Engineer: The target is UPF0178 protein AHA_0543 from Aeromonas hydrophila subsp. hydrophila: MPIWVDADACPIPVKEILYRAAHRAQVVTTLVANQGLRVPPSPFIKTQQVEKGFDVADHVIAQQVKPGDLVITGDIPLASWVIDAGGEALNPRGEIYTRETIKARLGMRNFMEELRSAGVQTGGPAPLNAADKQRFANALDKWLIRGKLS

The starting nanobody, numbered sequentially, is: EVQLLESGGGEVQPGGSLRLSCAASGFTFSTYAMSWYRQAPGKQREWVSTIRKGGGTRYAESVKGRFTISRDNAKNTLYLQMSSLRAEDTAVYYCAKINLETDPVTGIIKLYHYWGQGTLVTVKP

Predicted structure:
């Protein structure tokens, strides 16, 4: 079961976790980005460069994802499409998306967009911290272990 | 030989409704993302909505809450249900198959469309 990475928005520390996990677990991990990426040499780490454009990377990932695949993304619409295709989606901060959390997050996203349209400053997300990295690594390891037992 | 044939366009009063259909053939419809685009006179073709093979949807902000994209994989048909129509919705509406192709020289994956011939929607002022 391969891993797909929405790499344009993926923090460097999360990529490093993915590189080590791909090697350790021998799971093909494909990073999709609109720029060339330098990655460690490995038969398990691949890149796909896509043209710049709105949602091109999303289309590339969503068309290729199969049931049981894992997608690393913070983009809620892409996560929703992955779940609809029978895959799983993991946020770089360590959250596994479910249909229920997708519904909740889409509602909050629409609410925050309404606040911004009304001129309310909402602030951005906090920078990635050590706890986020540990949650991500733990969630990834849990997924990898579950895939081996299946 | 991808073929996309739109229908259901016509004239409607403001606030009215129309349902567009797109009959698809020449490819495995159920495995591709499909989109609606529109082109008003003198303007560039603009994205309206996309539906993916798993049923997930996206909408342009200008149509969100008023238009609904859907698909029937058994009939190889894409739909756009339009409601609360406004004069600015007047356009030729195009069905599009989303295709991805790797450039053999650069290795860059490019997105392109197969287009239908379009169906005209006119919302009277």
């Amino acid at each position: 079961m391969p891993i797909w990475v929405d790499a344009d928005a993926c923090p460097i520390p999360v990529k490093e976790i993915l590189y080590r996990a791909a090697h350790r677990a021998q799971v093909v991990t494909t990073l999709v980005a609109n720029q060339g990426l330098r990655v460690p040499p490995s038969p398990f780490i691949k890149t796909q460069q896509v043209e710049k454009g709105f949602d091109v990377a999303d289309h590339v990932i969503a068309q290729q994802v199969k049931p049981g695949d894992l997608v690393i993304t913070g983009d809620i619409p892409l996560a929703s499409w992955v779940i609809d295709a029978g895959g799983e989606a993991l946020n770089p901060r360590g959250e596994i998306y479910t249909r229920e959390t997708i519904k909740a997050r889409l509602g909050m996203r629409n609410f925050m967009e309404e606040l911004r349209s009304a001129g309310v400053q909402t602030g951005g997300p906090a920078p990635l911290n050590a706890a986020d990295k540990q949650r991500f690594a733990n969630a990834l390891d849990k997924w990898l272990i579950r895939g081996k037992l299946s | 030989e991808v073929q996309l044939l739109e229908s259901g366009g016509g004239e409607v009063q403001p606030g009215g409704s129309l349902r567009l259909s797109c009959a698809a053939s020449g490819f495995t419809f159920s495995t591709y993302a499909m989109s609606w685009y529109r082109q008003a006179p003198g303007k560039q073709r603009e994205w309206v909505s996309t539906i993916r093979k798993g049923g997930g949807t996206r909408y342009a902000e200008s149509v969100k809450g008023r238009f609904t994209i859907s698909r029937d994989n058994a009939k190889n048909t894409l739909y756009l249900q339009m409601s609360s129509l406004r004069a600015e919705d007047t356009a030729v509406y195009y069905c599009a198959k989303i295709n991805l192709e790797t450039d053999p020289v650069t290795g860059i994956i490019k997105l392109y469309h197969y287009w239908g011939q379009g169906t005209l929607v006119t919302v009277k002022p």

Analyst: Every structure and binding outcome here is computed, not measured.

Engineer: What do the binder edits Arg52Val and Leu100Asn do?

Analyst: Together they are predicted to be neutral, so the starting design remains the parent, the one we build on. In CDR2, Val52 keeps arginine's contact with target Trp81 but loses Ala62 and the hydrogen bond to His59. In CDR3, Asn100 keeps target Val60 and Gln63 but also leaves His59. New contacts elsewhere may compensate.

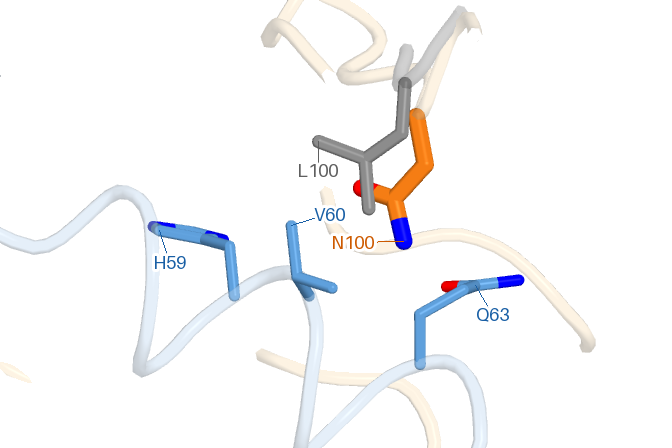
Leu100Asn, with the old side chain gray, the new one orange, and target His59, Val60 and Gln63 blue. These views use one predicted model apiece and draw its polar contacts as dashes; the text goes by what most predictions agree on, which may be fewer bonds.

Engineer: What about Gly54Phe?

Analyst: Predicted binding is about the same, and the parent stays. Glycine has no steady contact, whereas the ring reaches from CDR2 to target Ala85. Binder Arg58 loses its salt bridge to target Asp58, perhaps offsetting that gain.

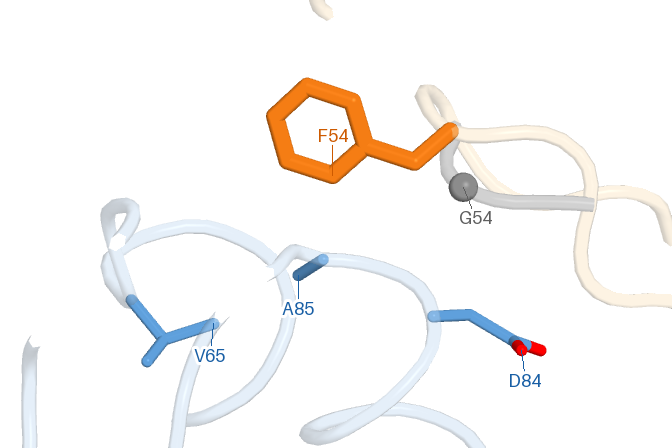
Gly54Phe with target Val65, Asp84 and Ala85.

Engineer: And Gly54Phe with Ile98Glu?

Analyst: That pair is predicted to weaken binding greatly and is dropped. Ile98, in CDR3, rests against target His59 in the parent. The variant has no reliable placement on the target, so contacts cannot explain the result, though the previous round implicates Glu98 in this setting.

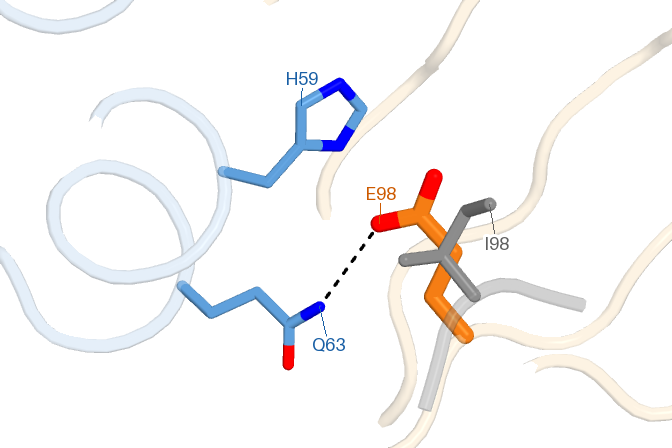
Ile98Glu with target His59 and Gln63.

Engineer: How does Arg52Met with Gly54Phe fare?

Analyst: It is predicted to bind more tightly and becomes the parent. Met52 gives up the hydrogen bond to target His59 but still lies against Ala62 and Trp81. Phe54 meets target Ala85, and the backbone of binder Thr57 hydrogen-bonds to Trp81. Since Gly54Phe alone is neutral, methionine appears to make the difference, perhaps because an uncharged, flexible chain suits this nonpolar patch.

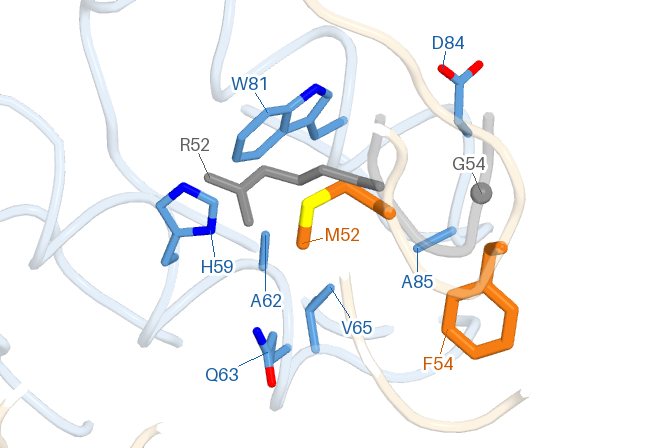
Arg52Met and Gly54Phe with target His59, Ala62, Trp81 and Ala85.

Engineer: What happens with Ile98Glu and His113Tyr?

Analyst: Predicted binding is weaker, so neither is kept. Glu98 adds a hydrogen bond to isoleucine's contact with target His59, which Tyr113, at a previously unengaged CDR3 position, only grazes. However, binder Lys53 and Thr57 lose their hydrogen bonds, and Arg58 its salt bridge to target Asp58. Those losses may outweigh the new bond.

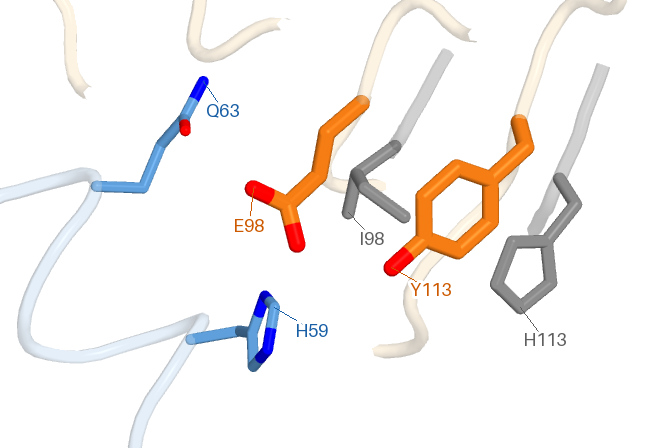
Ile98Glu and His113Tyr with target His59 and Gln63.

Engineer: And Lys53Ser with Ile98Glu?

Analyst: This pair is predicted to be beneficial, and both edits enter the parent. Ser53, in CDR2, loses lysine's hydrogen bond to the backbone of target Gln63, while Glu98 hydrogen-bonds to both His59 and Gln63. Both earlier Glu98 variants retain Lys53, so removing the lysine may free glutamate to engage these polar partners. An edit's value can depend on its neighbours.

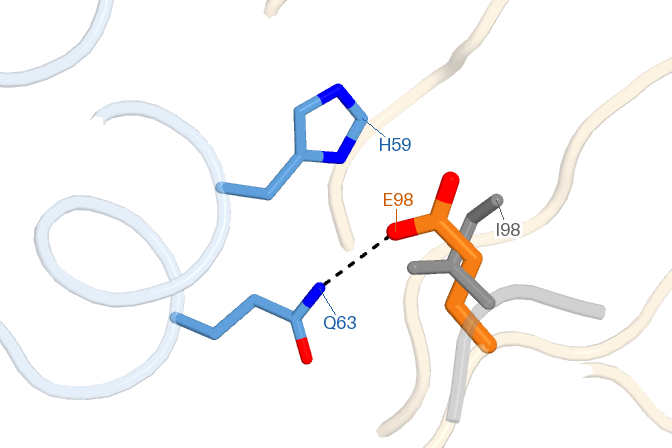
Ile98Glu with target His59 and Gln63.

Engineer: What does Glu98Gly do?

Analyst: It is predicted to be strongly deleterious, so Glu98 stays. Without a side chain, the hydrogen bonds to target His59 and Gln63 vanish. The binder shifts, and its Met52 leaves target Gln63 and Trp81. This lone edit suggests that glutamate helps hold the whole interface in position.

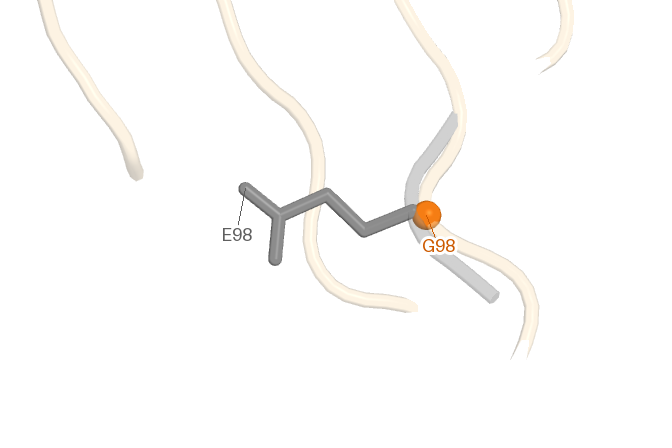
Glu98Gly, with the old binder overlaid on the new pose.

Engineer: How about Met52Lys with Gly56Ser?

Analyst: That variant is predicted to bind far more weakly and is set aside. The binder moves, with Lys52 touching target His59 and Trp81 but losing methionine's Ala62 and Gln63 contacts. Ser56, in CDR2, only skims the surface around Trp81, much as glycine does. Charge at the nonpolar patch may be costly, but this round cannot separate the edits.

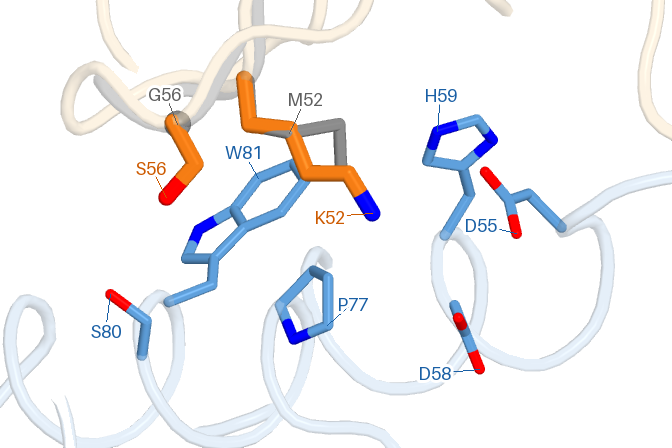
Met52Lys and Gly56Ser with target His59, Pro77, Ser80 and Trp81, the old binder overlaid on the new pose.

Engineer: What does Phe54Tyr do?

Analyst: It is predicted to strengthen binding slightly and is carried forward. The ring stays against target Asp84 and Ala85, and trades packing on Ala62 and Trp81 for a hydrogen bond to the Ala62 backbone. Tyrosine's added hydroxyl plausibly accounts for the small gain.

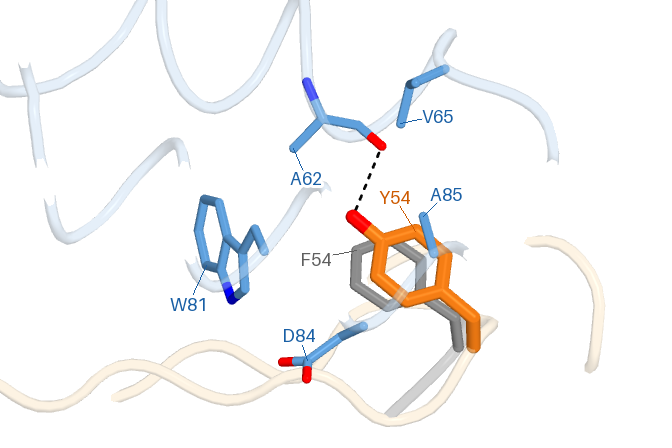
Phe54Tyr with target Ala62, Trp81, Asp84 and Ala85.

Engineer: And Met52Lys with Tyr54Phe?

Analyst: Predicted binding is much weaker, and the parent stands. Lys52 keeps methionine's partners and even hydrogen-bonds to the backbone of target Ala62 and Val65. Phe54, however, loses tyrosine's contacts and moves to target Lys66 and Pro67. Phenylalanine and tyrosine differ only slightly in the previous round, so lysine probably causes most of the loss, perhaps through the cost of burying its charge.

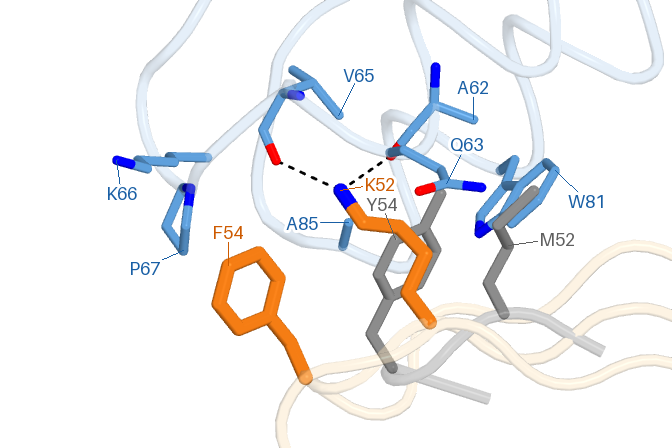
Met52Lys and Tyr54Phe with target Ala62, Val65, Lys66, Pro67 and Trp81.

Engineer: What comes of Arg58Tyr with Lys110His?

Analyst: They are predicted to be highly deleterious and are discarded. In the parent, CDR2's Arg58 forms salt bridges with target Asp55 and Asp58 and hydrogen-bonds to the Pro77 backbone, while CDR3's Lys110 lies against target Glu51. Tyrosine cannot supply that charge pairing, a plausible cause, but the variant's modelled position is too uncertain to read and neither edit is isolated.

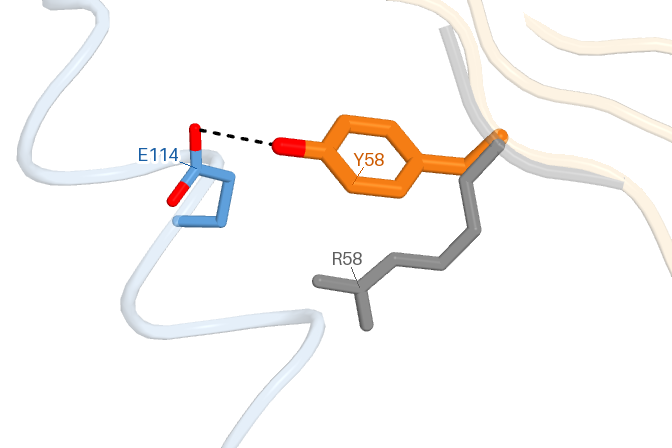
Arg58Tyr with target Glu114, the old binder overlaid on the new pose.

Engineer: What about Met52Leu?

Analyst: It is predicted to weaken binding sharply, so Met52 remains. Leucine keeps target Ala62 and Trp81 but loses Gln63, and binder Tyr54 and Thr57 lose their hydrogen bonds. Being hydrophobic seems insufficient here: the branched chain may fit less well and disturb its neighbours.

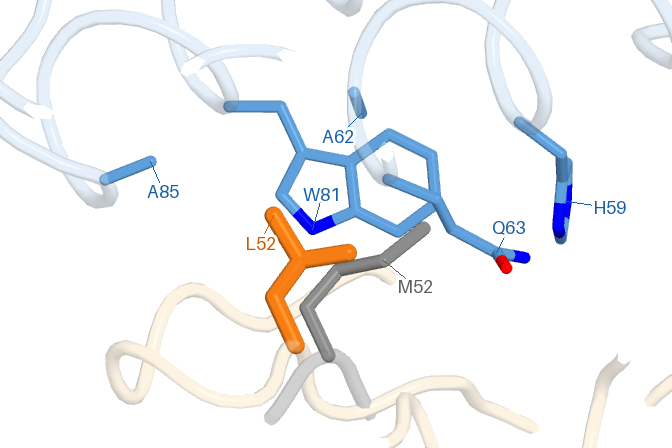
Met52Leu with target Ala62, Gln63 and Trp81.

Engineer: And Met52Arg with Glu98Val?

Analyst: This design is predicted to bind much more weakly and is not kept. The binder repositions, with Arg52 leaving methionine's patch for salt bridges to target Asp55, Asp58 and Asp75, close to the like charge of target Arg109. Val98 loses glutamate's hydrogen bonds and finds no steady partner. The new salt bridges apparently cannot repay those losses.

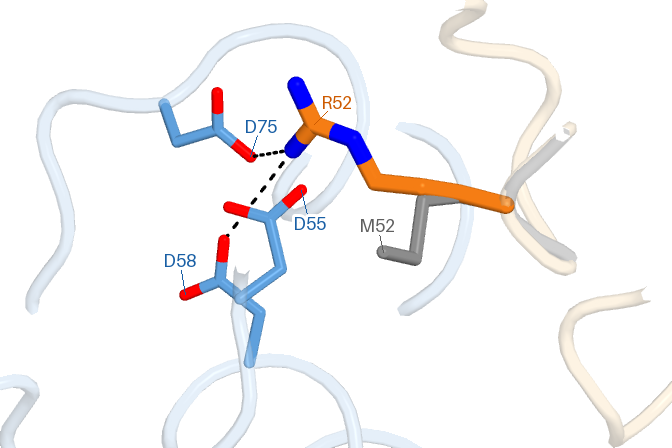
Met52Arg with target Asp55, Asp58 and Asp75, the old binder overlaid on the new pose.

Engineer: How do Gly56Ser and Glu98Gly fare?

Analyst: Predicted binding is far weaker, leaving the parent unchanged. Where glycine makes only glancing contact, Ser56 hydrogen-bonds to target Ser80, Trp81 and Asp84. Gly98, though, loses the bonds to target His59 and Gln63. Glu98Gly is costly by itself, and serine evidently does not rescue it.

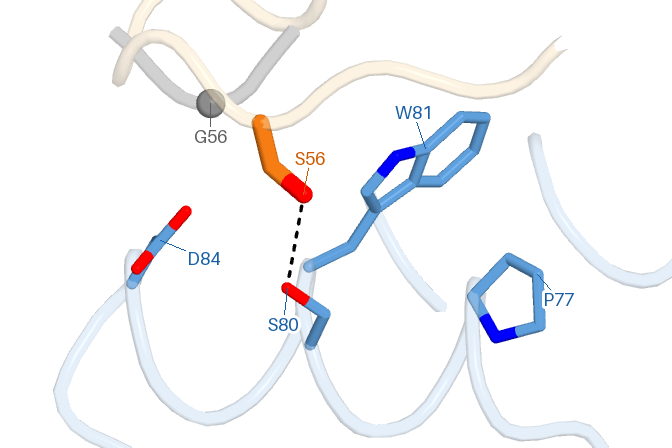
Gly56Ser with target Pro77, Ser80, Trp81 and Asp84.

Engineer: What does Lys110Arg do?

Analyst: It is predicted to be neutral, and the parent keeps Lys110. Both side chains rest against target Glu51, suggesting that either long, positive residue serves.

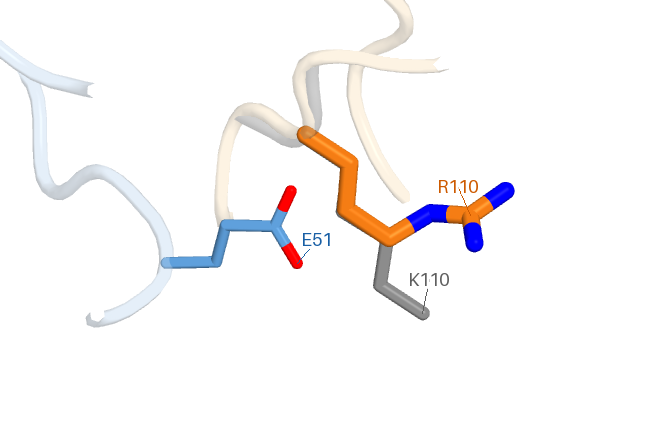
Lys110Arg with target Glu51.

Engineer: And Met52Val with Glu98Leu?

Analyst: The pair is predicted to weaken binding greatly and is dropped. Of methionine's target partners, Val52 retains only Trp81. Leu98 merely brushes target His59 and Gln63, and its side chain cannot hydrogen-bond. Binder Tyr54 also loses its bond to target Ala62. Either edit could contribute.

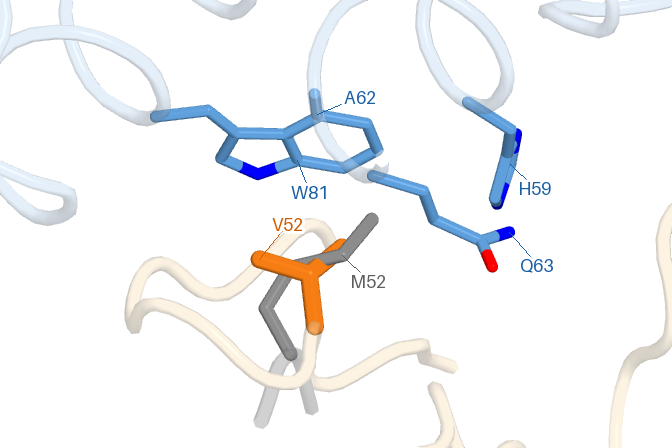
Met52Val with target His59, Ala62, Gln63 and Trp81.

Engineer: Which design is best overall?

Analyst: The one carrying Arg52Met, Lys53Ser, Gly54Tyr and Ile98Glu. Its interface is confidently modelled, and it is predicted to bind far more tightly than the start: EVQLLESGGGEVQPGGSLRLSCAASGFTFSTYAMSWYRQAPGKQREWVSTIMSYGGTRYAESVKGRFTISRDNAKNTLYLQMSSLRAEDTAVYYCAKENLETDPVTGIIKLYHYWGQGTLVTVKP

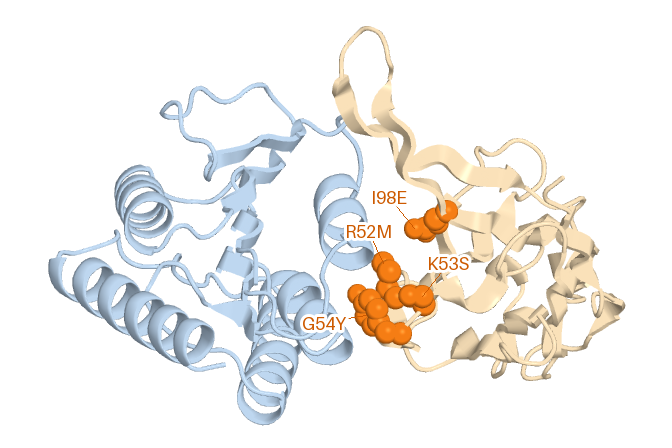
The final complex, with the target pale blue, the binder pale orange and the side chains that differ from the start as orange spheres.

Engineer: What does this target want from a binder?

Analyst: The predictions favor flexible, uncharged methionine at binder position 52, against target Ala62, Gln63 and Trp81. They favor glutamate at 98, accompanied by Ser53, to hydrogen-bond with target His59 and Gln63. At 54 they slightly prefer tyrosine to phenylalanine, with a hydrogen bond to the target backbone.

The favored design also keeps binder Arg58 against target Asp55 and Asp58. Its CDR3 stretch from Ile108 to Leu111 runs along target Gln48 to Glu51, with backbone hydrogen bonds and side-chain packing. Only position 110 is varied there, and it accepts lysine or arginine.

In this design, the predictions argue against positive or branched residues at 52, glycine at 98, and replacing Arg58 and Lys110 together with tyrosine and histidine. Valine and leucine at 98 also fare poorly, though only paired edits test them, as does Glu98 whenever Lys53 remains.